User: The target is the hydrogenase maturation factor HypA from an Altiarchaeales archaeon: MQMHEFSIAADIVDSAIKEAEDHKAKKIKEILLEIGQLTLINPEQLEFAIQSTASDTIADGLKIRIEILPVEIECEEKHRNKVEYRGKDYFLFLSELKCPECGKPVRIISGKECILKRIVAE
The starting antibody Fv, numbered sequentially along each chain, is: VH: QVQLQESGPGLVKPSETLSLTCTVSGGSLSFNLWSWIRQPPGKGLEWIGYIFDTEGTNYNPSLKSRVTISVDTAKNQFSLNLNSVTAADTAVYYCARSSPAILDLVIGLTGMNVWGQGTPVTVSS VL: DIVMTQSPLSLPVTPGEPASMSCRSSQSLLNPLGLNVLDWYLQKPGQSPQLLIYLASDRASGVSDRFSGSGSGTNFTLKISRVEAEDVGVYYCMQSVQSPYTFGPGTKVDIK

The predicted pose of the binder on its target:
């Protein structure tokens, strides 16, 4: 999993720098990330990896804000619900996931993304 | 290269506990799914259960009251205990590994990509 | 429980020719992430099962590209583009979308 965070960090920093340069910014001060629970990303490890990757770039020393997104599901009856993934068995969680209102099978509509939501630059 | 080897007694008396051990060589127990599967003589395959990442267990409901799967990380082994056996528990028992697979957008599972050779167990008086 | 069925139960084949077999499930094998959690295994005479295909269509490491899997939901197919003598054995499909995980009864492939 640690290799996963560093690869994601590289993508995030590259995207932030590219966006900042497109807008003629010279320094990235802050980013806001939305991280889905099903990405299995450790927020502390991701933050460390981003700070390391941003060193000696226009993102050096940036402030990082992380919002953790719960799992959102939808059944065929269009019931939408938020559920928490906090267990250790990812595959058991997926296999037991049902609509809490009707018990029918569900699809995941949110919670497996890592999104660079906002960049604050000058 | 990961290799699996089942070990345990080939003969168990009715009402006793069947205990099998799977020794894992060439790989870590962490972040893998470790399964027990059995095959009665001349019949198909039956899933017994698994242990995931050394802690999370999932058992076939038909066996759940009698089965325990556990890990010994120091010995790099995982084990099956099946209590109160009967003749219906006579089978070849296999251990197997499944690995996480990263697929573009999601995390899946590779299926059981490494199997032990199987160990025959007979339940008889 | 999800019941898995396979057809044909016996499949005589000729080396060098294609072969095809099917697997059907009593319920959809699509999990909440949109993956079809269906495996194919080959058990050669006297051997342990070996993984051929996982997630309906992904070949396991080291498996010949003569094997291909397809299908979605409740209906799945395994194809062998050119049968070889070493392909003899029983082919099982298995679902792991929900507990208990269940195997099909097998398709026995023999040289004819």
């Amino acid at each position: 999993m640690q290799m996963h965070e560093f690869s994601i960090a590289a993508d995030i920093v590259d995207s932030a720098i590219k966006e900042a340069e497109d807008h003629k910014a010279k320094k990235i001060k802050e980013i806001l990330l939305e991280i889905g629970q099903l990405t299995l990303i450790n927020p502390e490890q991701l933050e460390f990896a981003i700070q390391s990757t941003a060193s000696d770039t226009i993102a050096d020393g940036l402030k990082i804000r992380i919002e953790i997104l719960p799992v959102e599901i939808e059944c065929e009856e269009k019931h939408r619900n938020k559920v928490e993934y906090r267990g250790k068995d990812y595959f058991l969680f997926l296999s037991e996931l049902k609509c809490p209102e009707c018990g029918k099978p569900v699809r995941i509509i949110s919670g497996k993304e890592c999104i660079l939501k906002r960049i604050v630059a000058e | 290269q990961v290799q699996l080897q089942e070990s345990g007694p080939g003969l168990v008396k009715p009402s006793e506990t069947l205990s099998l051990t799977c020794t894992v060589s060439g790989g870590s127990l962490s972040f893998n799914l470790w399964s027990w599967i059995r095959q009665p003589p001349g019949k198909g395959l039956e899933w017994i259960g698994y242990i995931f990442d050394t802690e999370g267990t999932n058992y076939n409901p038909s066996l759940k009251s009698r089965v325990t799967i556990s890990v010994d990380t120091a010995k790099n082994q995982f084990s099956l205990n099946l209590n109160s056996v009967t003749a219906a528990d006579t089978a070849v028992y296999y251990c197997a590994r499944s690995s996480p697979a990263i697929l573009d957008l999601v995390i899946g599972l590779t299926g059981m990509n490494v199997w032990g050779q199987g160990t025959p167990v007979t339940v008889s008086s | 429980d999800i019941v898995m069925t396979q057809s044909p139960l016996s499949l005589p084949v000729t080396p060098g020719e294609p072969a095809s077999m099917s697997c059907r499930s009593s319920q959809s094998l699509l999990n909440p992430l949109g993956l079809n959690v269906l495996d194919w295994y080959l058990q050669k005479p006297g051997q342990s099962p070996q993984l051929l295909i996982y997630l309906a269509s992904d070949r396991a490491s080291g498996v010949s590209d003569r094997f291909s899997g397809s299908g979605s939901g409740t209906n799945f197919t395994l194809k062998i583009s050119r049968v070889e003598a070493e392909d003899v054995g029983v082919y099982y499909c298995m679902q792991s979308v929900q507990s208990p995980y269940t195997f099909g009864p097998g398709t026995k492939v023999d040289i004819k």
How does it sit?

Advisor: Heavy-chain Phe52 and Leu109 rest on target Phe91, while heavy-chain Ile107 lies against target Leu40 and Tyr90. Heavy-chain Tyr50 hydrogen-bonds to target Asp89, and heavy-chain Glu55 forms a salt bridge with target Lys88. Light-chain Pro32 and Leu33 cover a hydrophobic patch around target Leu94 and Ile108. All structures and binding effects here, however plausible, are computed rather than measured.

User: Does a mutant with phenylalanine in place of heavy-chain Leu105 and valine in place of heavy-chain Gly108 bind more tightly than the start?

Advisor: Yes, it is predicted to bind more tightly, and becomes the running best. In CDR-H3, Leu105 only grazes target Lys112, whereas Phe105 nestles against target Ile8, Thr39, Ile41, Glu113 and Cys114 and forms a backbone hydrogen bond with Leu40. Val108, like the glycine, hardly reaches target Phe91. The ring filling a partly hydrophobic site is the likelier cause, though neither mutation appears alone.

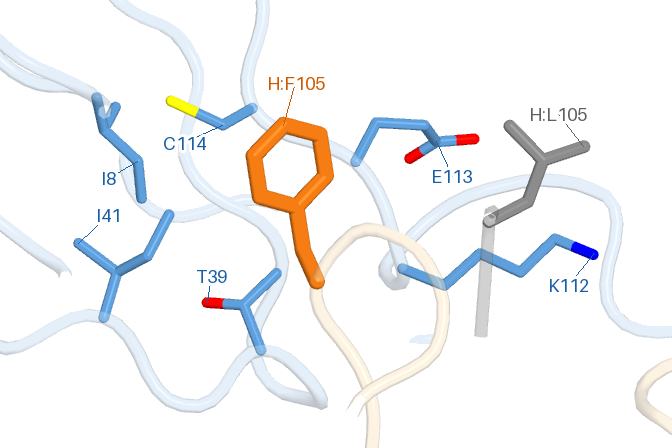
Phenylalanine (orange) in place of heavy-chain Leu105 (gray, overlaid on the new pose), with target residues including Ile8, Ile41 and Cys114 in blue. Here and below, any dashes link polar atoms that lie close in one sampled model; the description keeps to bonds found in a majority of the models.

User: Suppose the running best gets glycine in place of heavy-chain Tyr50 and leucine in place of heavy-chain Val106. What happens?

Advisor: Binding is expected to weaken. Glycine gives up the CDR-H2 tyrosine's packing and hydrogen bond with target Asp89. In CDR-H3, Leu106 trades target Leu38 for Thr39, while neighboring Phe105 loses target Thr39 and Glu113. Either mutation could be responsible.

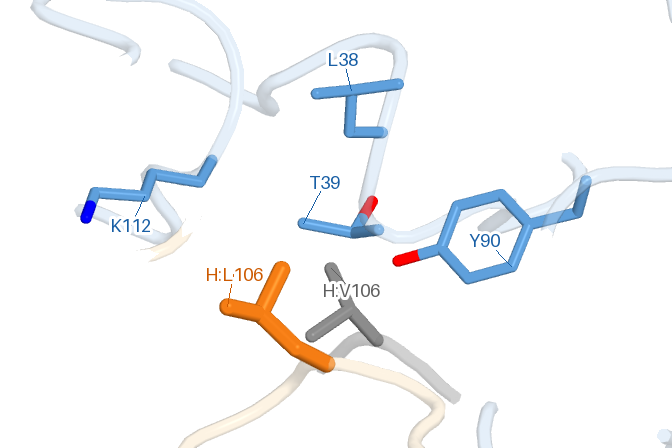
Leucine in place of heavy-chain Val106, with target Leu38, Thr39 and Lys112.

User: What follows from valine in place of heavy-chain Phe52 and leucine in place of light-chain Gly34?

Advisor: Decline, and the predicted drop is large. The CDR-H2 ring lies against target Phe91, but the shorter valine only brushes target Asp89. In CDR-L1, Leu34 adds just a glancing touch on target Arg107, and its neighbor Leu33 leaves target Leu94. Lost aromatic packing is a plausible cause.

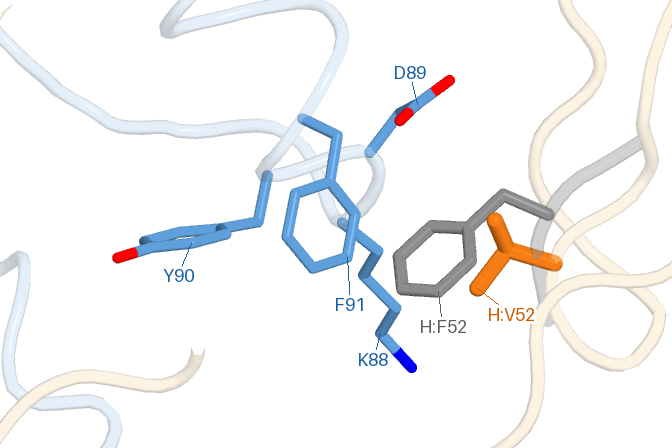
Valine in place of heavy-chain Phe52, with target Asp89 and Phe91.

User: Does glutamine in place of heavy-chain Tyr50, with tyrosine in place of heavy-chain Pro100, bind more tightly than the running best?

Advisor: No, far less tightly in the prediction. Gln50 loses the hydrogen bond to target Asp89 and scarcely meets Phe91. In CDR-H3, Pro100 skims target Phe91, while Tyr100 finds no lasting contact. The pose shifts too, perhaps because a bulky ring replaces a loop-stiffening proline.

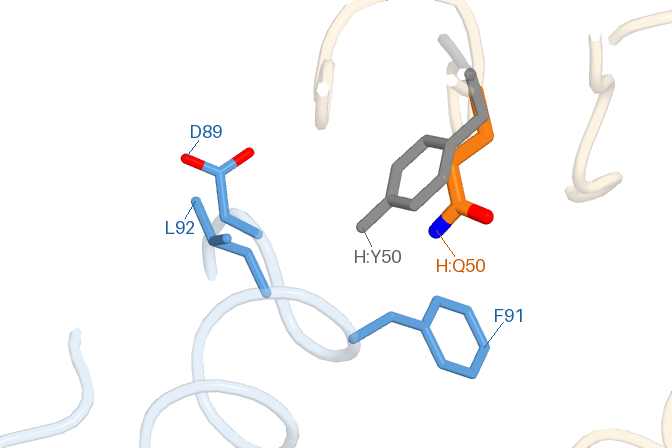
Glutamine in place of heavy-chain Tyr50, with target Asp89, Phe91 and Leu92.

User: Suppose we put tyrosine in place of heavy-chain Phe105 and methionine in place of light-chain Gln98?

Advisor: Probably little change in predicted binding, so the running best stands. Tyr105 keeps target Ile8 and Cys114 but loses phenylalanine's other contacts, including the backbone hydrogen bond. In CDR-L3, Met98 gives up only faint touches on target Ser95 and Lys98. An aromatic ring against Ile8 and Cys114 may be what counts most here.

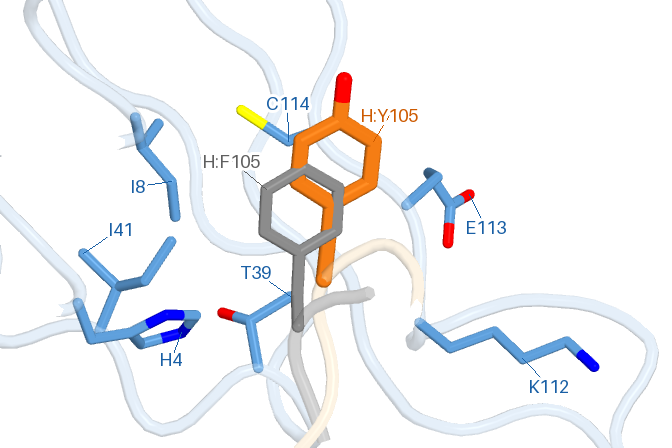
Tyrosine in place of heavy-chain Phe105, with target Ile8, Thr39, Ile41 and Cys114.

User: What is the verdict on leucine in place of heavy-chain Tyr50 and asparagine in place of light-chain Val97?

Advisor: Decline, as modelled. Leucine has no hydroxyl to offer target Asp89 and makes no stable contact. In CDR-L3, Asn97 grazes target Ser95 just as valine does, so losing the tyrosine looks the likelier cause.

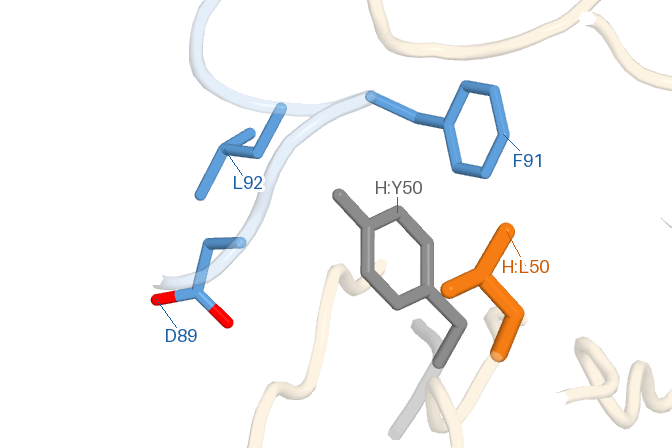
Leucine in place of heavy-chain Tyr50, with target Asp89, Phe91 and Leu92.

User: Does leucine in place of heavy-chain Ile107, with aspartate in place of heavy-chain Asn113, tighten binding?

Advisor: Yes, by prediction, and this mutant becomes the running best. Both positions are in CDR-H3. Leu107 keeps isoleucine's hydrophobic contacts with target Leu40, Tyr90 and Phe91, and the backbone hydrogen bond to Tyr90. Position 113 stays clear of the target either way. Elsewhere, light-chain Gln98 gains a hydrogen bond to target Lys98, and light-chain Leu33 loses target Leu94. Contacts at the mutated positions do not explain the gain.

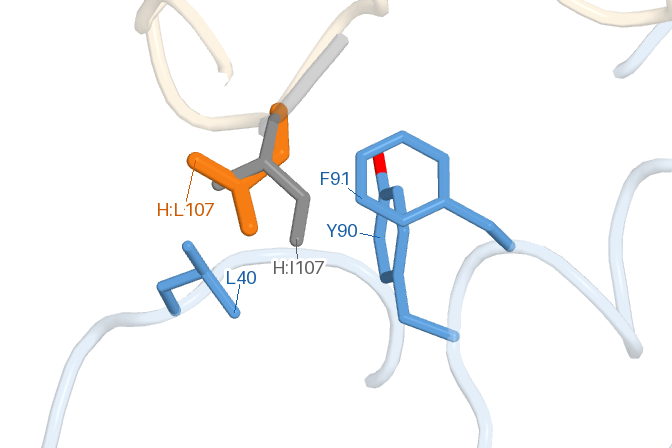
Leucine in place of heavy-chain Ile107, with target Leu40, Tyr90 and Phe91.

User: Suppose this running best takes serine in place of heavy-chain Gly56 and leucine in place of heavy-chain Val106?

Advisor: Predicted binding weakens. In CDR-H2, Ser56 turns a slight touch on target Asp89 into packing and a hydrogen bond. Leu106 keeps valine's contacts with target Leu38 and Lys112 and adds Thr39. These added contacts leave the decline unexplained.

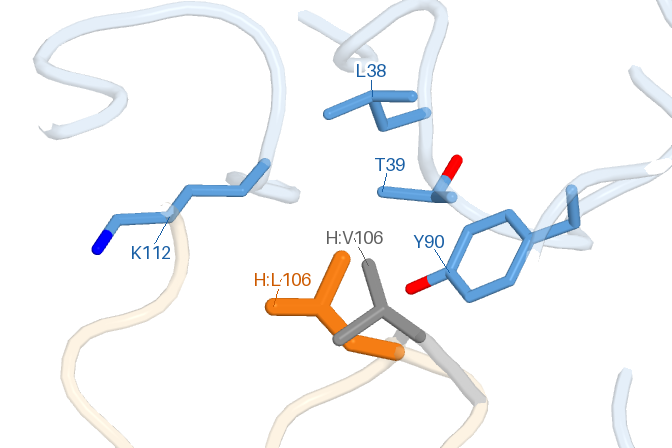
Leucine in place of heavy-chain Val106, with target Leu38, Thr39, Tyr90 and Lys112.

User: How would you sum up tyrosine in place of heavy-chain Phe52, with leucine in place of heavy-chain Val106?

Advisor: A predicted decline. Tyr52 keeps target Phe91 and adds Asp89. Leu106 again reaches target Thr39, while heavy-chain Phe105 loses target Glu113. All three mutants carrying Leu106 fare worse, suggesting that the smaller, beta-branched valine suits this loop, although the leucine never appears alone.

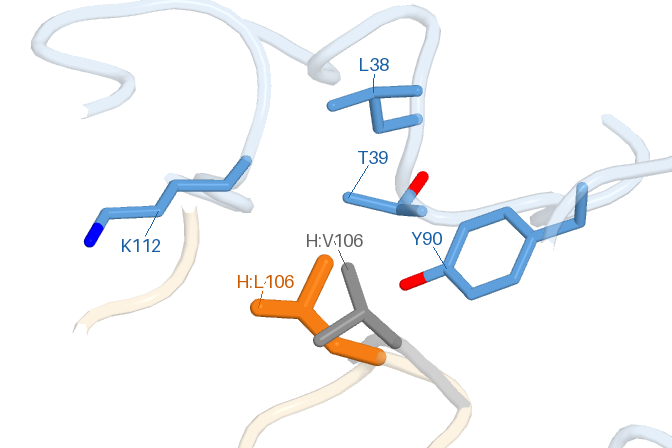
Leucine in place of heavy-chain Val106, near target Leu38, Thr39 and Lys112.

User: Does isoleucine in place of heavy-chain Pro100, with isoleucine in place of light-chain Ser99, bind more tightly?

Advisor: No, less tightly in the model. Pro100 now sits against target Phe91, and so does its replacement. In CDR-L3, Ile99 brushes target Leu92 as well as Ser95, which serine also skims. No contact is lost, so the cost may lie in loop shape.

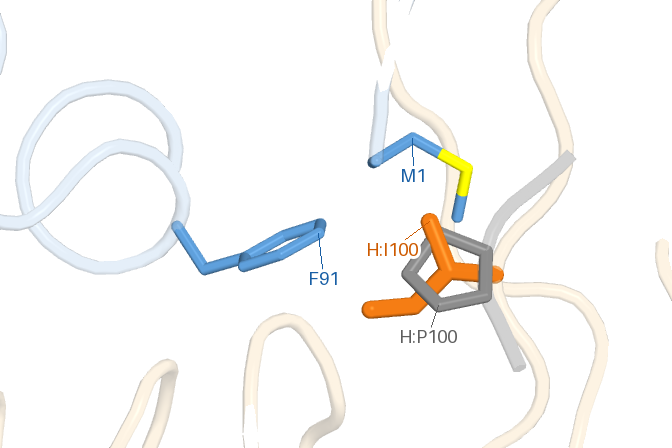
Isoleucine in place of heavy-chain Pro100, with target Met1 and Phe91.

User: Suppose we use isoleucine in place of heavy-chain Leu33 and threonine in place of light-chain Ser99?

Advisor: Little change is expected, and the running best stays. In CDR-H1, Ile33 meets target Phe91 as leucine does, and Thr99 grazes target Ser95 as serine does. Both swaps preserve the side chain's character, which probably explains the tolerance.

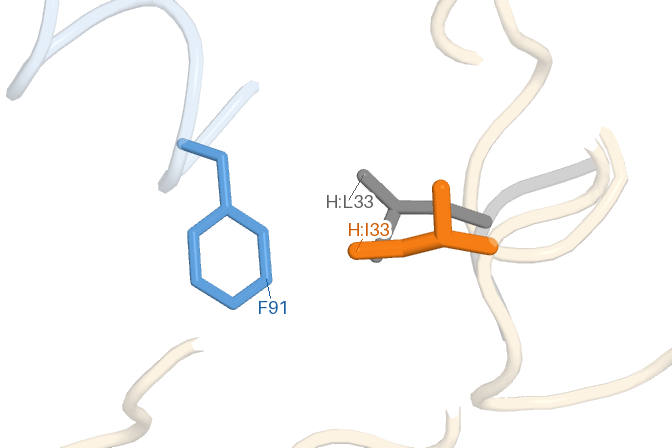
Isoleucine in place of heavy-chain Leu33, with target Phe91.

User: What about tryptophan in place of heavy-chain Tyr50 and phenylalanine in place of light-chain Pro32?

Advisor: Decline, predicted to be severe. In the running best, Tyr50 hydrogen-bonds to the backbone of target Leu92. Pro32, in CDR-L1, fits against target Leu97 and Ile108, with a backbone hydrogen bond to the latter. The mutant yields no reliable pose, so crowding by the larger rings is only a guess.

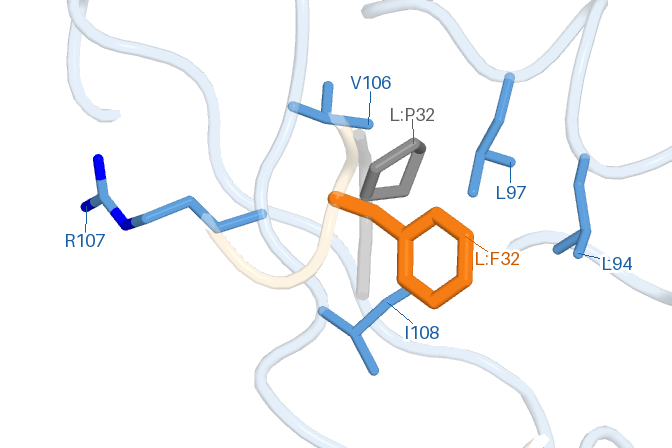
Phenylalanine in place of light-chain Pro32, with target Leu94, Leu97 and Ile108.

User: Does glutamine in place of heavy-chain Phe105, with phenylalanine in place of light-chain Pro32, bind more tightly?

Advisor: No, predicted binding is far weaker, and the model cannot place this mutant with confidence. Polar glutamine seems a poor substitute for a ring against target Ile8 and Cys114. However, both mutants without a reliable pose carry Phe32, so losing the proline's fit on target Ile108 could account for both.

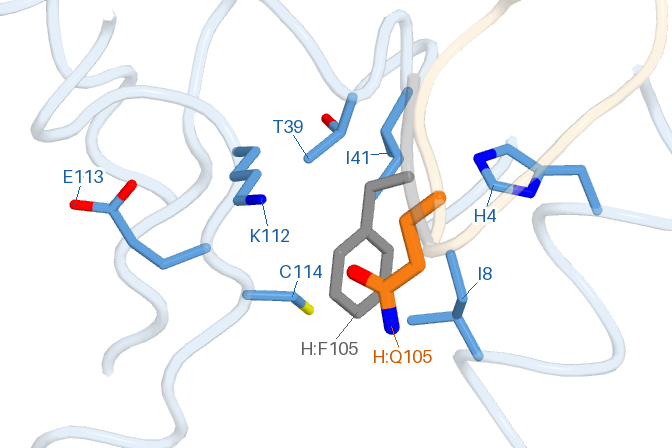
Glutamine in place of heavy-chain Phe105, with target Ile8, Ile41 and Cys114.

User: Suppose we introduce proline in place of heavy-chain Tyr50 and aspartate in place of heavy-chain Leu109?

Advisor: Binding is expected to weaken sharply. Pro50 loses the hydrogen bond to target Leu92 and may distort its own strand. In CDR-H3, Asp109 still meets target Phe91, but sets a charge where leucine offers a hydrophobic surface. Light-chain Gln98 also loses its bond to target Lys98. Both mutations may contribute.

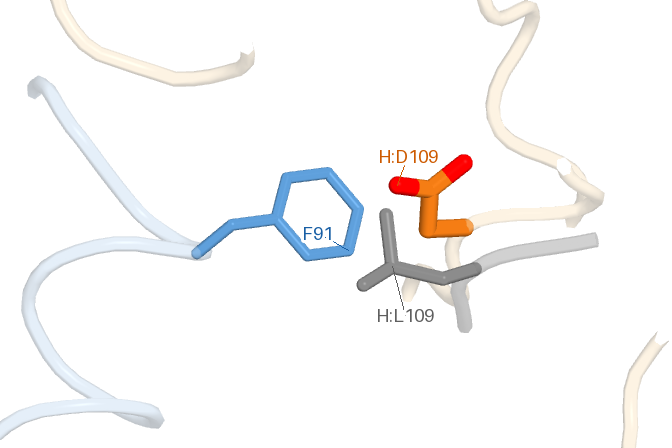
Aspartate in place of heavy-chain Leu109, with target Phe91.

User: Which design comes out best?

Advisor: The one with heavy-chain Phe105, Leu107, Val108 and Asp113. It is predicted to bind more tightly than the start, with moderate confidence in its interface.
Its sequence is: VH: QVQLQESGPGLVKPSETLSLTCTVSGGSLSFNLWSWIRQPPGKGLEWIGYIFDTEGTNYNPSLKSRVTISVDTAKNQFSLNLNSVTAADTAVYYCARSSPAILDFVLVLTGMDVWGQGTPVTVSS VL: DIVMTQSPLSLPVTPGEPASMSCRSSQSLLNPLGLNVLDWYLQKPGQSPQLLIYLASDRASGVSDRFSGSGSGTNFTLKISRVEAEDVGVYYCMQSVQSPYTFGPGTKVDIK

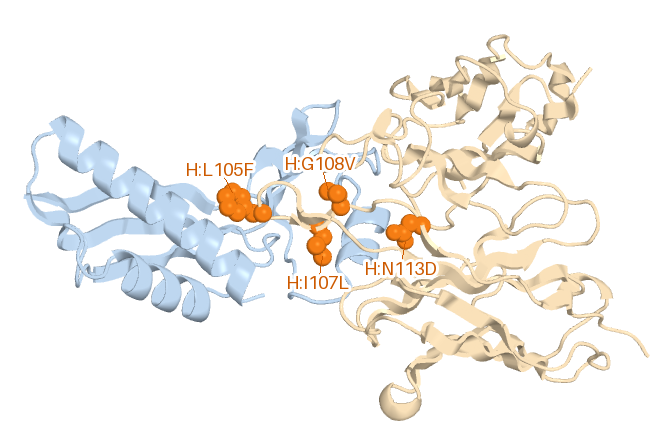
The final complex, with the target pale blue, the binder pale orange and the side chains that differ from the start as orange spheres.

User: What does this target want from a binder?

Advisor: The predictions favor hydrophobic cover for target Phe91, supplied by heavy-chain Leu33, Phe52, Pro100, Leu107 and Leu109. They also favor an aromatic ring at heavy-chain 105 against target Ile8 and Cys114, with valine beside it at 106. Heavy-chain 50 seems to need tyrosine, which can hydrogen-bond to target Asp89 or Leu92, and light-chain 32 a compact proline against target Leu97 and Ile108.

They discourage shrinking heavy-chain Phe52, enlarging heavy-chain Val106 or Pro100, enlarging light-chain Pro32, and putting a charge against target Phe91. Every mutation comes paired with another, so these preferences for single positions remain inferences.